Side-chain changes in a minibinder against an archaeal HD domain-containing protein

The binder covers a mostly helical surface of an HD domain-containing protein from Archaea, where aromatic and aliphatic side chains lie among acidic and basic ones. Nothing here has been assayed: all structures and all effects on binding are model predictions.

Target sequence: METRYFSLSEILEMIDEPNRSCCKRLLNDNKELFNKAKGSKSKHQAWVGGYLDHVTEVCNIGIVIYNNLIKLRHLDFSIKDFLLVAFLHDLEKPWKGIVNLEDSSGIKNNLAIKDFVKSKIIEYGFNLNDTHINALKYAEGEGNDYDTFERVQLPLAAFLHICDVFSARIWYEFPNNEDSWYKNKKT

Starting binder, a three-helix design of 63 residues: MTILEEIARLADEVREAKAEVRRRGGSPDEIIAEILRIDARAFRRYAELRRGRSLDEIIREEQ

Structure prediction before any mutation:
Amino acid sequence: METRYFSLSEILEMIDEPNRSCCKRLLNDNKELFNKAKGSKSKHQAWVGGYLDHVTEVCNIGIVIYNNLIKLRHLDFSIKDFLLVAFLHDLEKPWKGIVNLEDSSGIKNNLAIKDFVKSKIIEYGFNLNDTHINALKYAEGEGNDYDTFERVQLPLAAFLHICDVFSARIWYEFPNNEDSWYKNKKT
Amino acid sequence: MTILEEIARLADEVREAKAEVRRRGGSPDEIIAEILRIDARAFRRYAELRRGRSLDEIIREEQ
């Protein structure tokens, strides 16, 4: 069975309004910056354009996993929910240097970076529910918010975390022109 | 005007400034430079409006 590799443009069409339009405006307004951004400094997708390649990879991994897992058991979120948060999850990376330079304290910290992502969500008028917000907050795990008695990383956040780790830690050199899955994309 | 309302007004100003950059056009490097300048000013203004609080804290306080 051949599995399609969806382009970012195709992925954005799978997201519901109003968030579809918000994603498109965000991408269009910052396309030059995003096209130059790397996925990471040196580890995964560390090339020019690697940021968008990483986002697209995470989305495609999630589509494959979601479509197979939903055949076995119910998931408490939709593929549309996942694609939205996957698109947004690394949003700070194209701006990472500028955010640190504009911090009045001169201190680089995770709070300032996370608040930058929230400021973009506000700027573009995204309509996020509590599940989306949880996923963006806990995409990399629970961190200092870990609680013995309450689960703070909800299922969508955990699913995003798995897909992100899969791309960043297992398939960190993909996509590339030799990859049969990547070649199986359509226009 | 509340802090959340000021943040919303800032977002509108940023969208308009970026729309003007797009209408004027230019090379990719020129557009990137303008976008980064707009976002750097906006982020600093946003930090000033927050006064050290997280956005979650402000939302909670104003609800």
């Amino acid at each position: 069975m051949e599995t399609r590799y969806f382009s970012l443009s195709e992925i954005l069409e799978m997201i519901d309004e109003p968030n579809r339009s918000c994603c498109k405006r965000l991408l269009n307004d910052n396309k030059e910056l995003f096209n130059k951004a790397k996925g990471s400094k040196s580890k995964h997708q560390a090339w020019v354009g690697g940021y968008l390649d990483h986002v697209t990879e995470v989305c495609n991994i999630g589509i494959v996993i979601y479509n197979n897992l939903i055949k076995l058991r119910h998931l408490d979120f939709s593929i549309k929910d996942f694609l939205l948060v996957a698109f947004l999850h690394d949003l700070e990376k194209p701006w990472k240097g500028i955010v640190n330079l504009e911090d009045s304290s001169g201190i680089k910290n995770n709070l300032a970076i996370k608040d930058f992502v929230k400021s973009k969500i506000i700027e573009y008028g995204f309509n996020l529910n509590d599940t989306h917000i949880n996923a963006l907050k806990y995409a990399e795990g629970e961190g200092n918010d870990y609680d013995t008695f309450e689960r703070v990383q909800l299922p969508l956040a955990a699913f995003l975390h798995i897909c992100d780790v899969f791309s960043a830690r297992i398939w960190y050199e993909f996509p590339n022109n030799e990859d049969s899955w990547y070649k199986n994309k359509k226009t | 005007m509340t802090i959340l309302e000021e943040i919303a007004r800032l977002a509108d100003e940023v969208r308009e400034a970026k729309a003007e950059v797009r209408r004027r056009g230019g090379s990719p490097d020129e557009i990137i430079a303008e976008i980064l300048r707009i976002d750097a000013r906006a982020f600093r203004r946003y930090a000033e409006l927050r006064r050290g609080r997280s956005l979650d804290e402000i939302i909670r306080e104003e609800q």

The binder's second helix lies across target L33, W95, I98 and F116. Its first helix reaches target D29, E32 and E123, and its third meets target K118 and I122. Each mutant is made from the reference, the best design so far, and compared with it.

The first mutant, D39S with F43D, ranks far lower. In the reference, binder D39 hydrogen-bonds to target W95 and forms a salt bridge with target K120, while binder F43 rests on target A112 and F116. The mutant has no reliable pose. Serine removes a charge and aspartate brings one to a nonpolar patch, and either could be responsible.

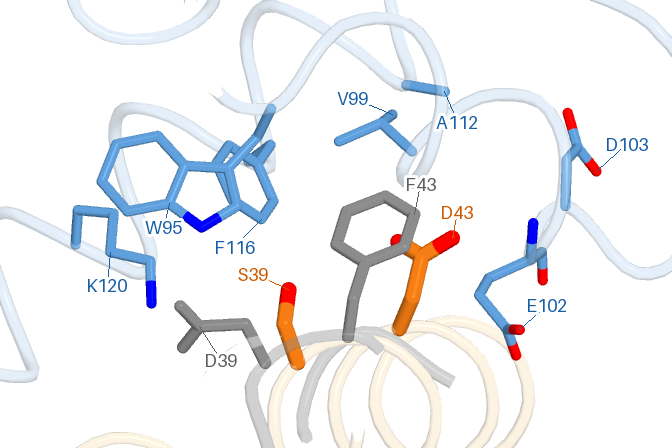
D39S and F43D overlaid on the earlier design's pose near target W95, F116 and K120, with old side chains gray, new ones orange and target residues blue. Only one of the repeated predictions is pictured each time, with dashes for its possible hydrogen bonds; the text counts only contacts that most of the models share.

With D39E alone, predicted affinity falls, and the model cannot place the binder with confidence. Glutamate keeps the charge but is one carbon longer, which may put it out of register with target W95 and K120 in this setting.

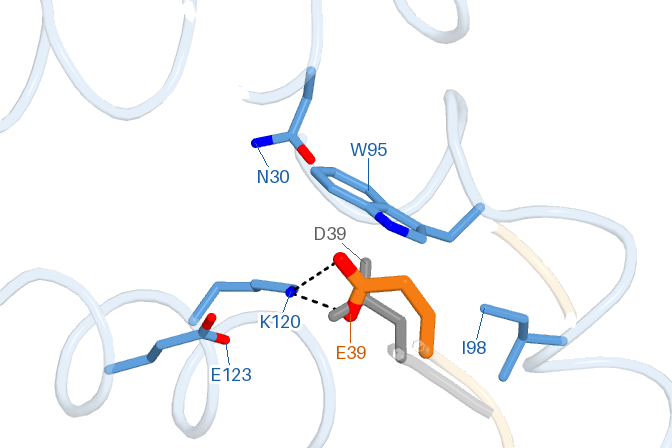
D39E beside target W95, K120 and E123.

R15K with K18Y, both in the first helix, ranks far lower and gives no dependable pose. Binder R15 only grazes target E123 in the reference, whereas binder K18 forms a salt bridge with it, despite lying near the like charge of target K120. Tyrosine cannot make that bridge, a plausible cost, although the two changes are not separated.

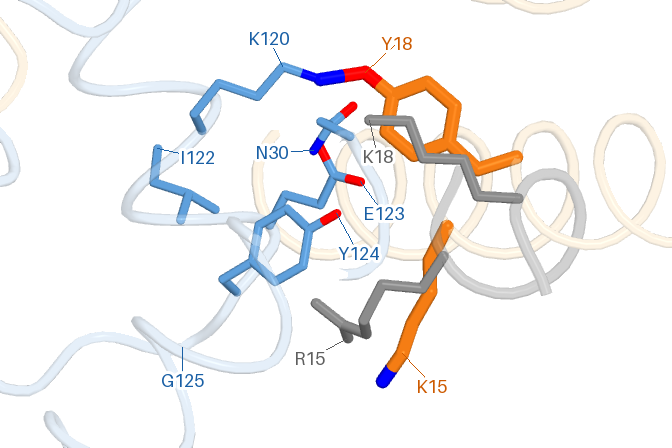
K18Y and R15K near target K120, E123 and Y124.

F43L raises predicted affinity and becomes the reference. Leucine stays against target F116 but no longer reaches target A112, and binder Y46 stops packing against target D115. These losses do not explain the gain, though the result shows that the position can do without an aromatic ring.

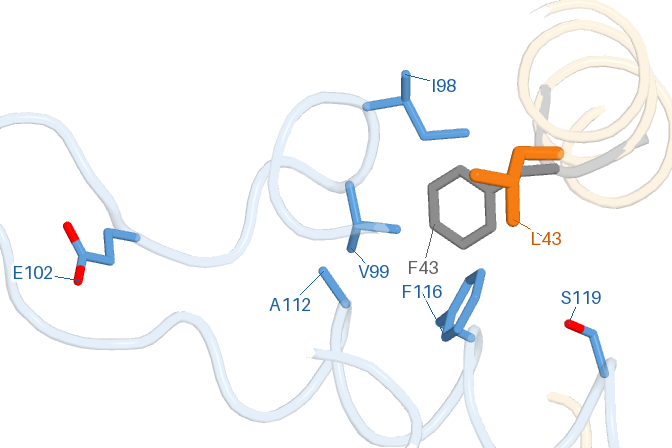
F43L with target A112, F116 and S119.

Combining A11L with R50D sends predicted affinity sharply down, leaving the pose uncertain. Binder A11 sits against target E123, where leucine may be too bulky. Binder R50 forms a salt bridge with target D115, so aspartate would probably turn attraction into repulsion.

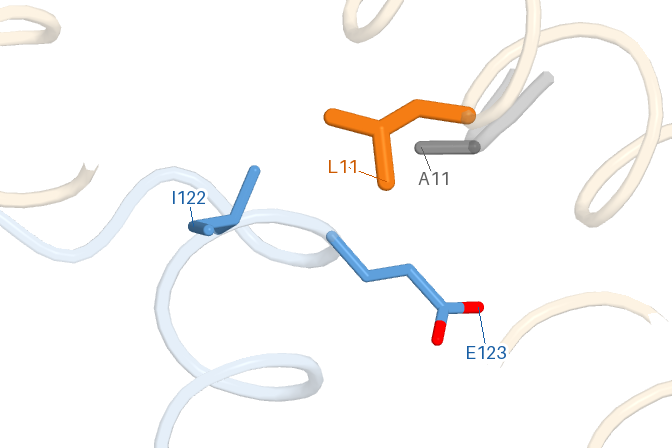
A11L next to target I122 and E123.

D39E, now on the L43 background, ranks far lower. The reference aspartate still engages target W95 and K120, and the glutamate mutant has no trustworthy pose. A smaller residue at binder position 43 evidently does not help accommodate the longer acid.

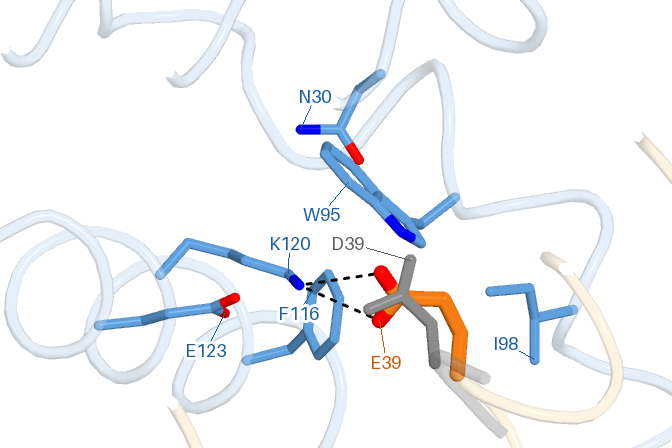
D39E among target W95, I98, F116 and K120.

For R15K with L36F, predicted affinity falls steeply and no convincing complex emerges. In this reference, binder R15 hydrogen-bonds to the backbone of target E123 and lies against target Y124, while binder L36 touches target L33 and I98. Lysine may not reproduce the arginine's contacts, or the rigid ring may fit poorly. R15K has not been tested alone, so the cause stays open.

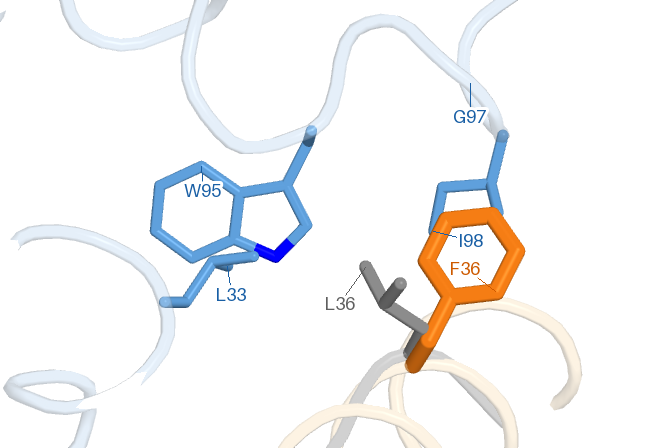
L36F overlaid on the earlier design's pose, near target L33, W95 and I98.

The I35N and L36I mutant also ranks far lower, without a settled pose. Binder I35 makes only glancing contact with target D29, N30, E32 and L33. Asparagine reduces the nonpolar surface there and favors helices less, while isoleucine branches closer to the backbone than leucine and may not fit target L33 and I98 as well.

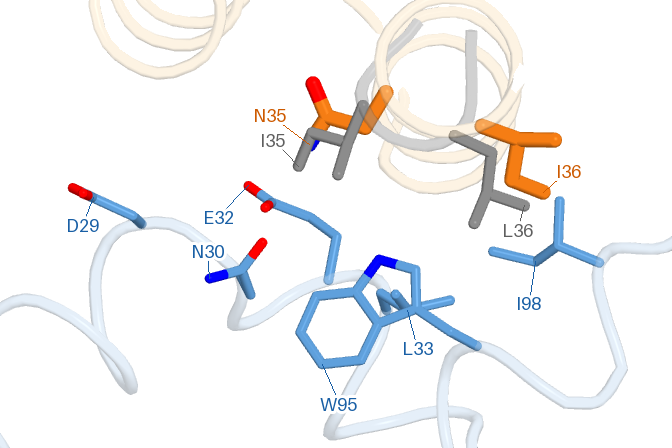
L36I and I35N facing target E32, L33 and I98.

A11E with D39R brings a large fall in predicted affinity, and the binder's placement becomes unreliable. Both changes suggest charge repulsion: glutamate replaces the alanine touching target E123, and arginine replaces the acid paired with target K120.

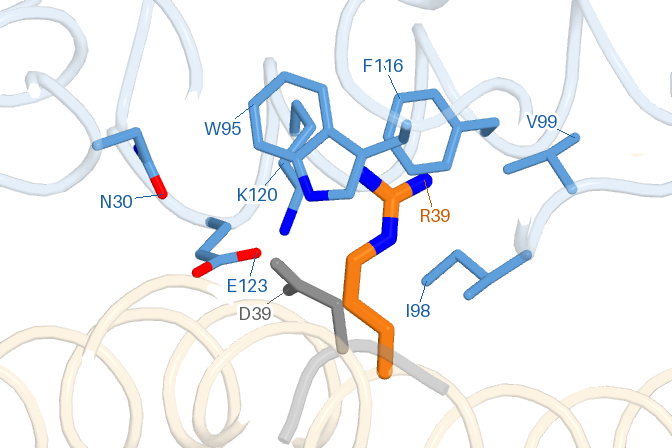
D39R overlaid on the earlier design's pose, near target W95, K120 and E123.

L43Y with R51G ranks higher, and both changes are carried forward. Tyrosine keeps leucine's contact with target F116 and adds target S119, a mixed surface that could suit a ring with a polar tip. Binder position 51 lies in a loop and has no consistent target contact as either arginine or glycine. Elsewhere, binder R22 comes near the like charge of target K31. The tyrosine offers the more direct explanation, but an effect of glycine on the loop cannot be excluded.

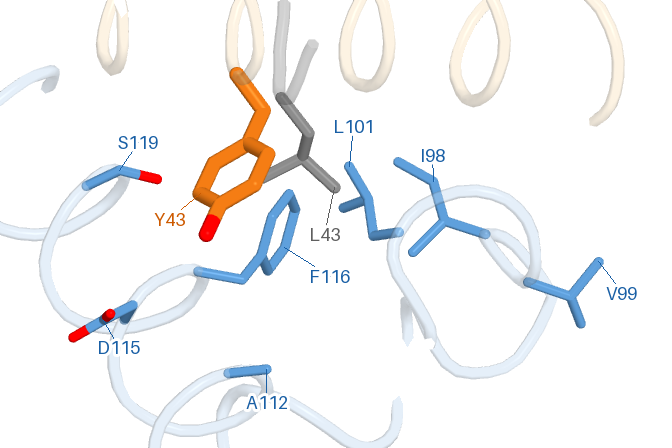
L43Y with target A112, F116 and S119.

Predicted affinity falls heavily with D29W, for which the model finds no firm pose. Binder D29 forms a salt bridge with target K36 in the reference. Tryptophan removes the charge and adds a large ring, so lost attraction and crowding are both possible causes.

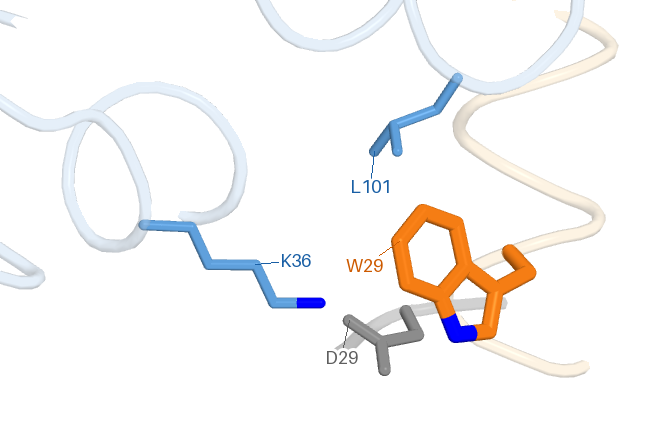
Binder change D29W near target K36 and L101.

On the Y43 and G51 background, D39E ranks far lower, again with no reliable pose. The reference aspartate packs against target W95 and K120, hydrogen-bonding to the first and pairing with the charge of the second. This arrangement appears to leave little room for extra length.

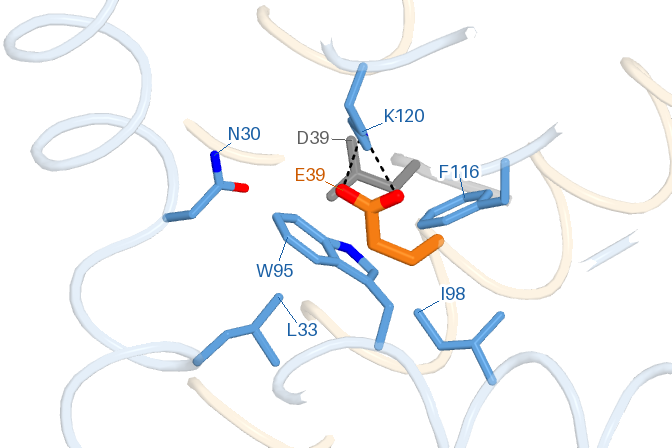
D39E near target L33, W95, I98 and K120.

When L36Y and D39E are made together, predicted affinity rises and the mutant becomes the reference. The binder shifts on the target. Where binder L36 touched target L33, W95 and G97, the tyrosine lies against target L33 and I98. Binder E39 preserves the hydrogen bond to target W95 and the salt bridge with target K120, and it now also packs against target L33 and I98.

The shift reaches other positions. Binder R15 gains a salt bridge with target E123, binder K18 a hydrogen bond to the backbone of target D29, and binder A40 a contact with target E102. Binder R22 stops packing on target D29, binder D29 loses its bridge to target K36, and binder Y46 loses a hydrogen bond to target E123. Since D39E alone ranks lower on every background tried, the tyrosine probably allows a pose that fits the longer acid. Whether L36Y would help alone is unknown.

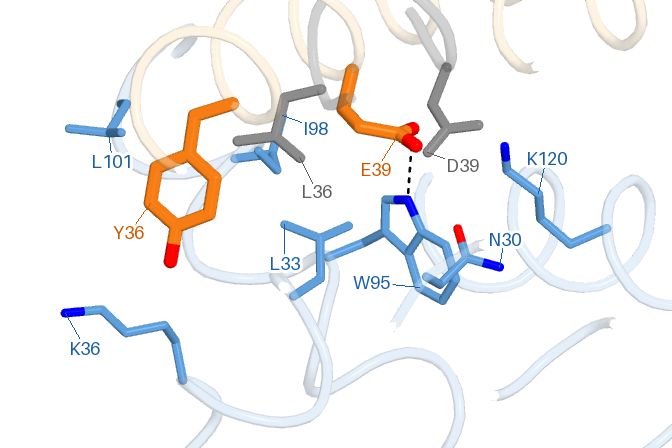
D39E and L36Y with target L33, W95, I98 and K120.

I35A with R44Y ranks far lower and lacks a dependable pose. Binder I35 now packs against target E32 and L33, which alanine may be too short to reach. Tyrosine, meanwhile, cannot replace the salt bridge from binder R44 to target E102.

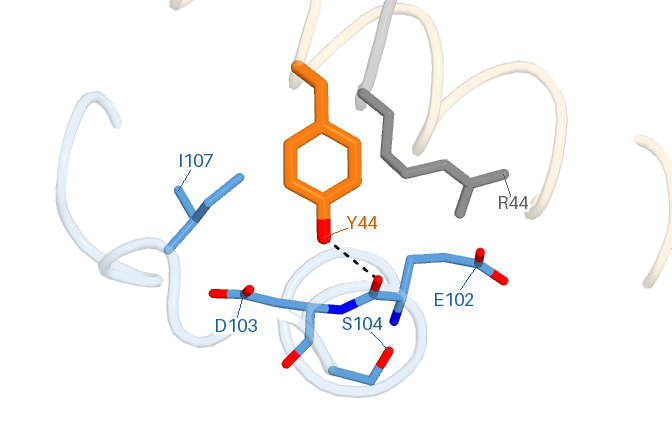
R44Y near target E102, D103 and I107.

A11R with K18N lowers predicted affinity by a wide margin. The arginine keeps alanine's contact with target E123, forms a salt bridge with it and touches target K120. The asparagine has no steady contact, whereas binder K18 hydrogen-bonded to target N30 and the backbone of target D29. Binder Y43 also gains target I107, and binder L55 loses target I122. The lost hydrogen bonds may outweigh the new bridge, or the arginine may itself disturb the fit.

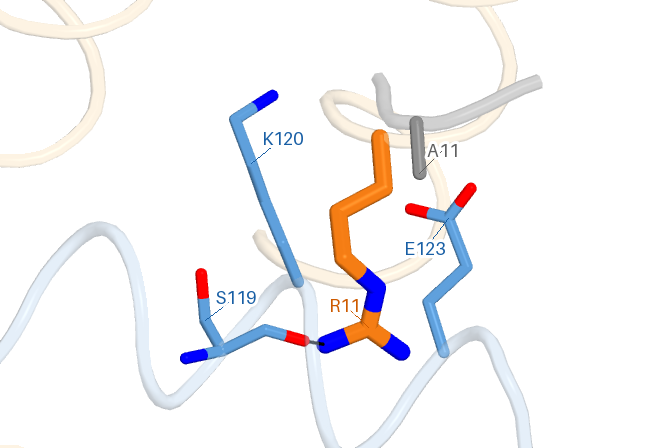
A11R beside target S119, K120 and E123.

R22Q ranks far lower, with the pose left in doubt. Binder R22 hydrogen-bonds to the backbone of target D29 and forms a salt bridge with target E32. Glutamine can donate hydrogen bonds but is shorter and neutral, which suggests that this site needs arginine's reach, its charge or both.

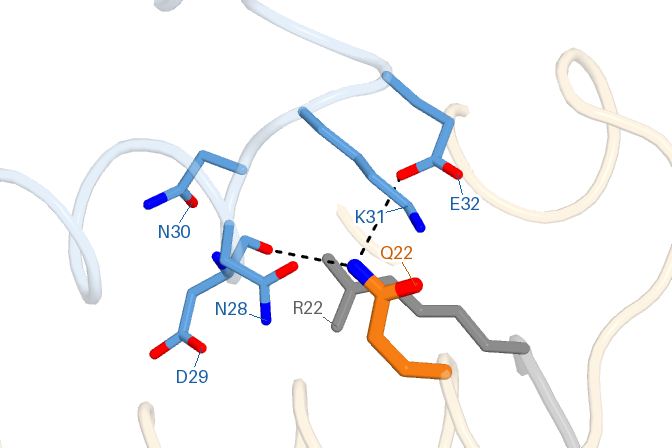
R22Q near target D29, K31 and E32.

The best design overall carries L36Y, D39E, F43Y and R51G. It ranks far higher than the start, and its interface is predicted with confidence.

Final binder: MTILEEIARLADEVREAKAEVRRRGGSPDEIIAEIYRIEARAYRRYAELRGGRSLDEIIREEQ

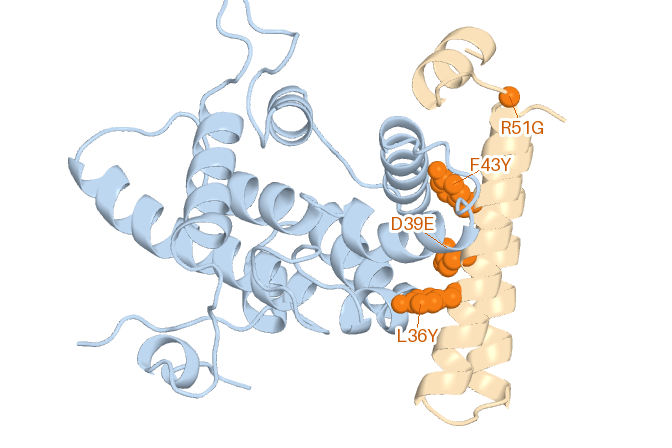
The whole final complex, with the target pale blue, the binder pale orange and side chains that differ from the start as orange spheres.

The predictions favor a second helix that covers the target's nonpolar patch and supplies an acid to target W95 and K120. That acid, at binder position 39, is best as glutamate paired with binder Y36, and as aspartate when position 36 is leucine. Binder I35 and Y36 cover target L33, with Y36 also reaching target I98. Binder position 43 suits a large uncharged side chain, and the final tyrosine lies against target V99, A112, I113 and F116.

Around this center, the predictions favor complementary charges and long hydrogen-bond donors. Binder R22 pairs with target E32, binder R15 with target E123, binder R44 with target E102 and binder R50 with target D115, while binder K18 bonds to target D29 and N30. Of these, only R22 is tested alone. Binder Y46, L55 and D56 cover the stretch from target D115 to I122 but are never varied. The changes to avoid on this evidence are glutamine at binder position 22, tryptophan at 29 and a lone lengthening of the acid at 39. Paired changes also argue, less directly, against enlarging binder A11, shrinking binder I35, placing an acid at binder position 43, and removing or reversing the charges that face the target.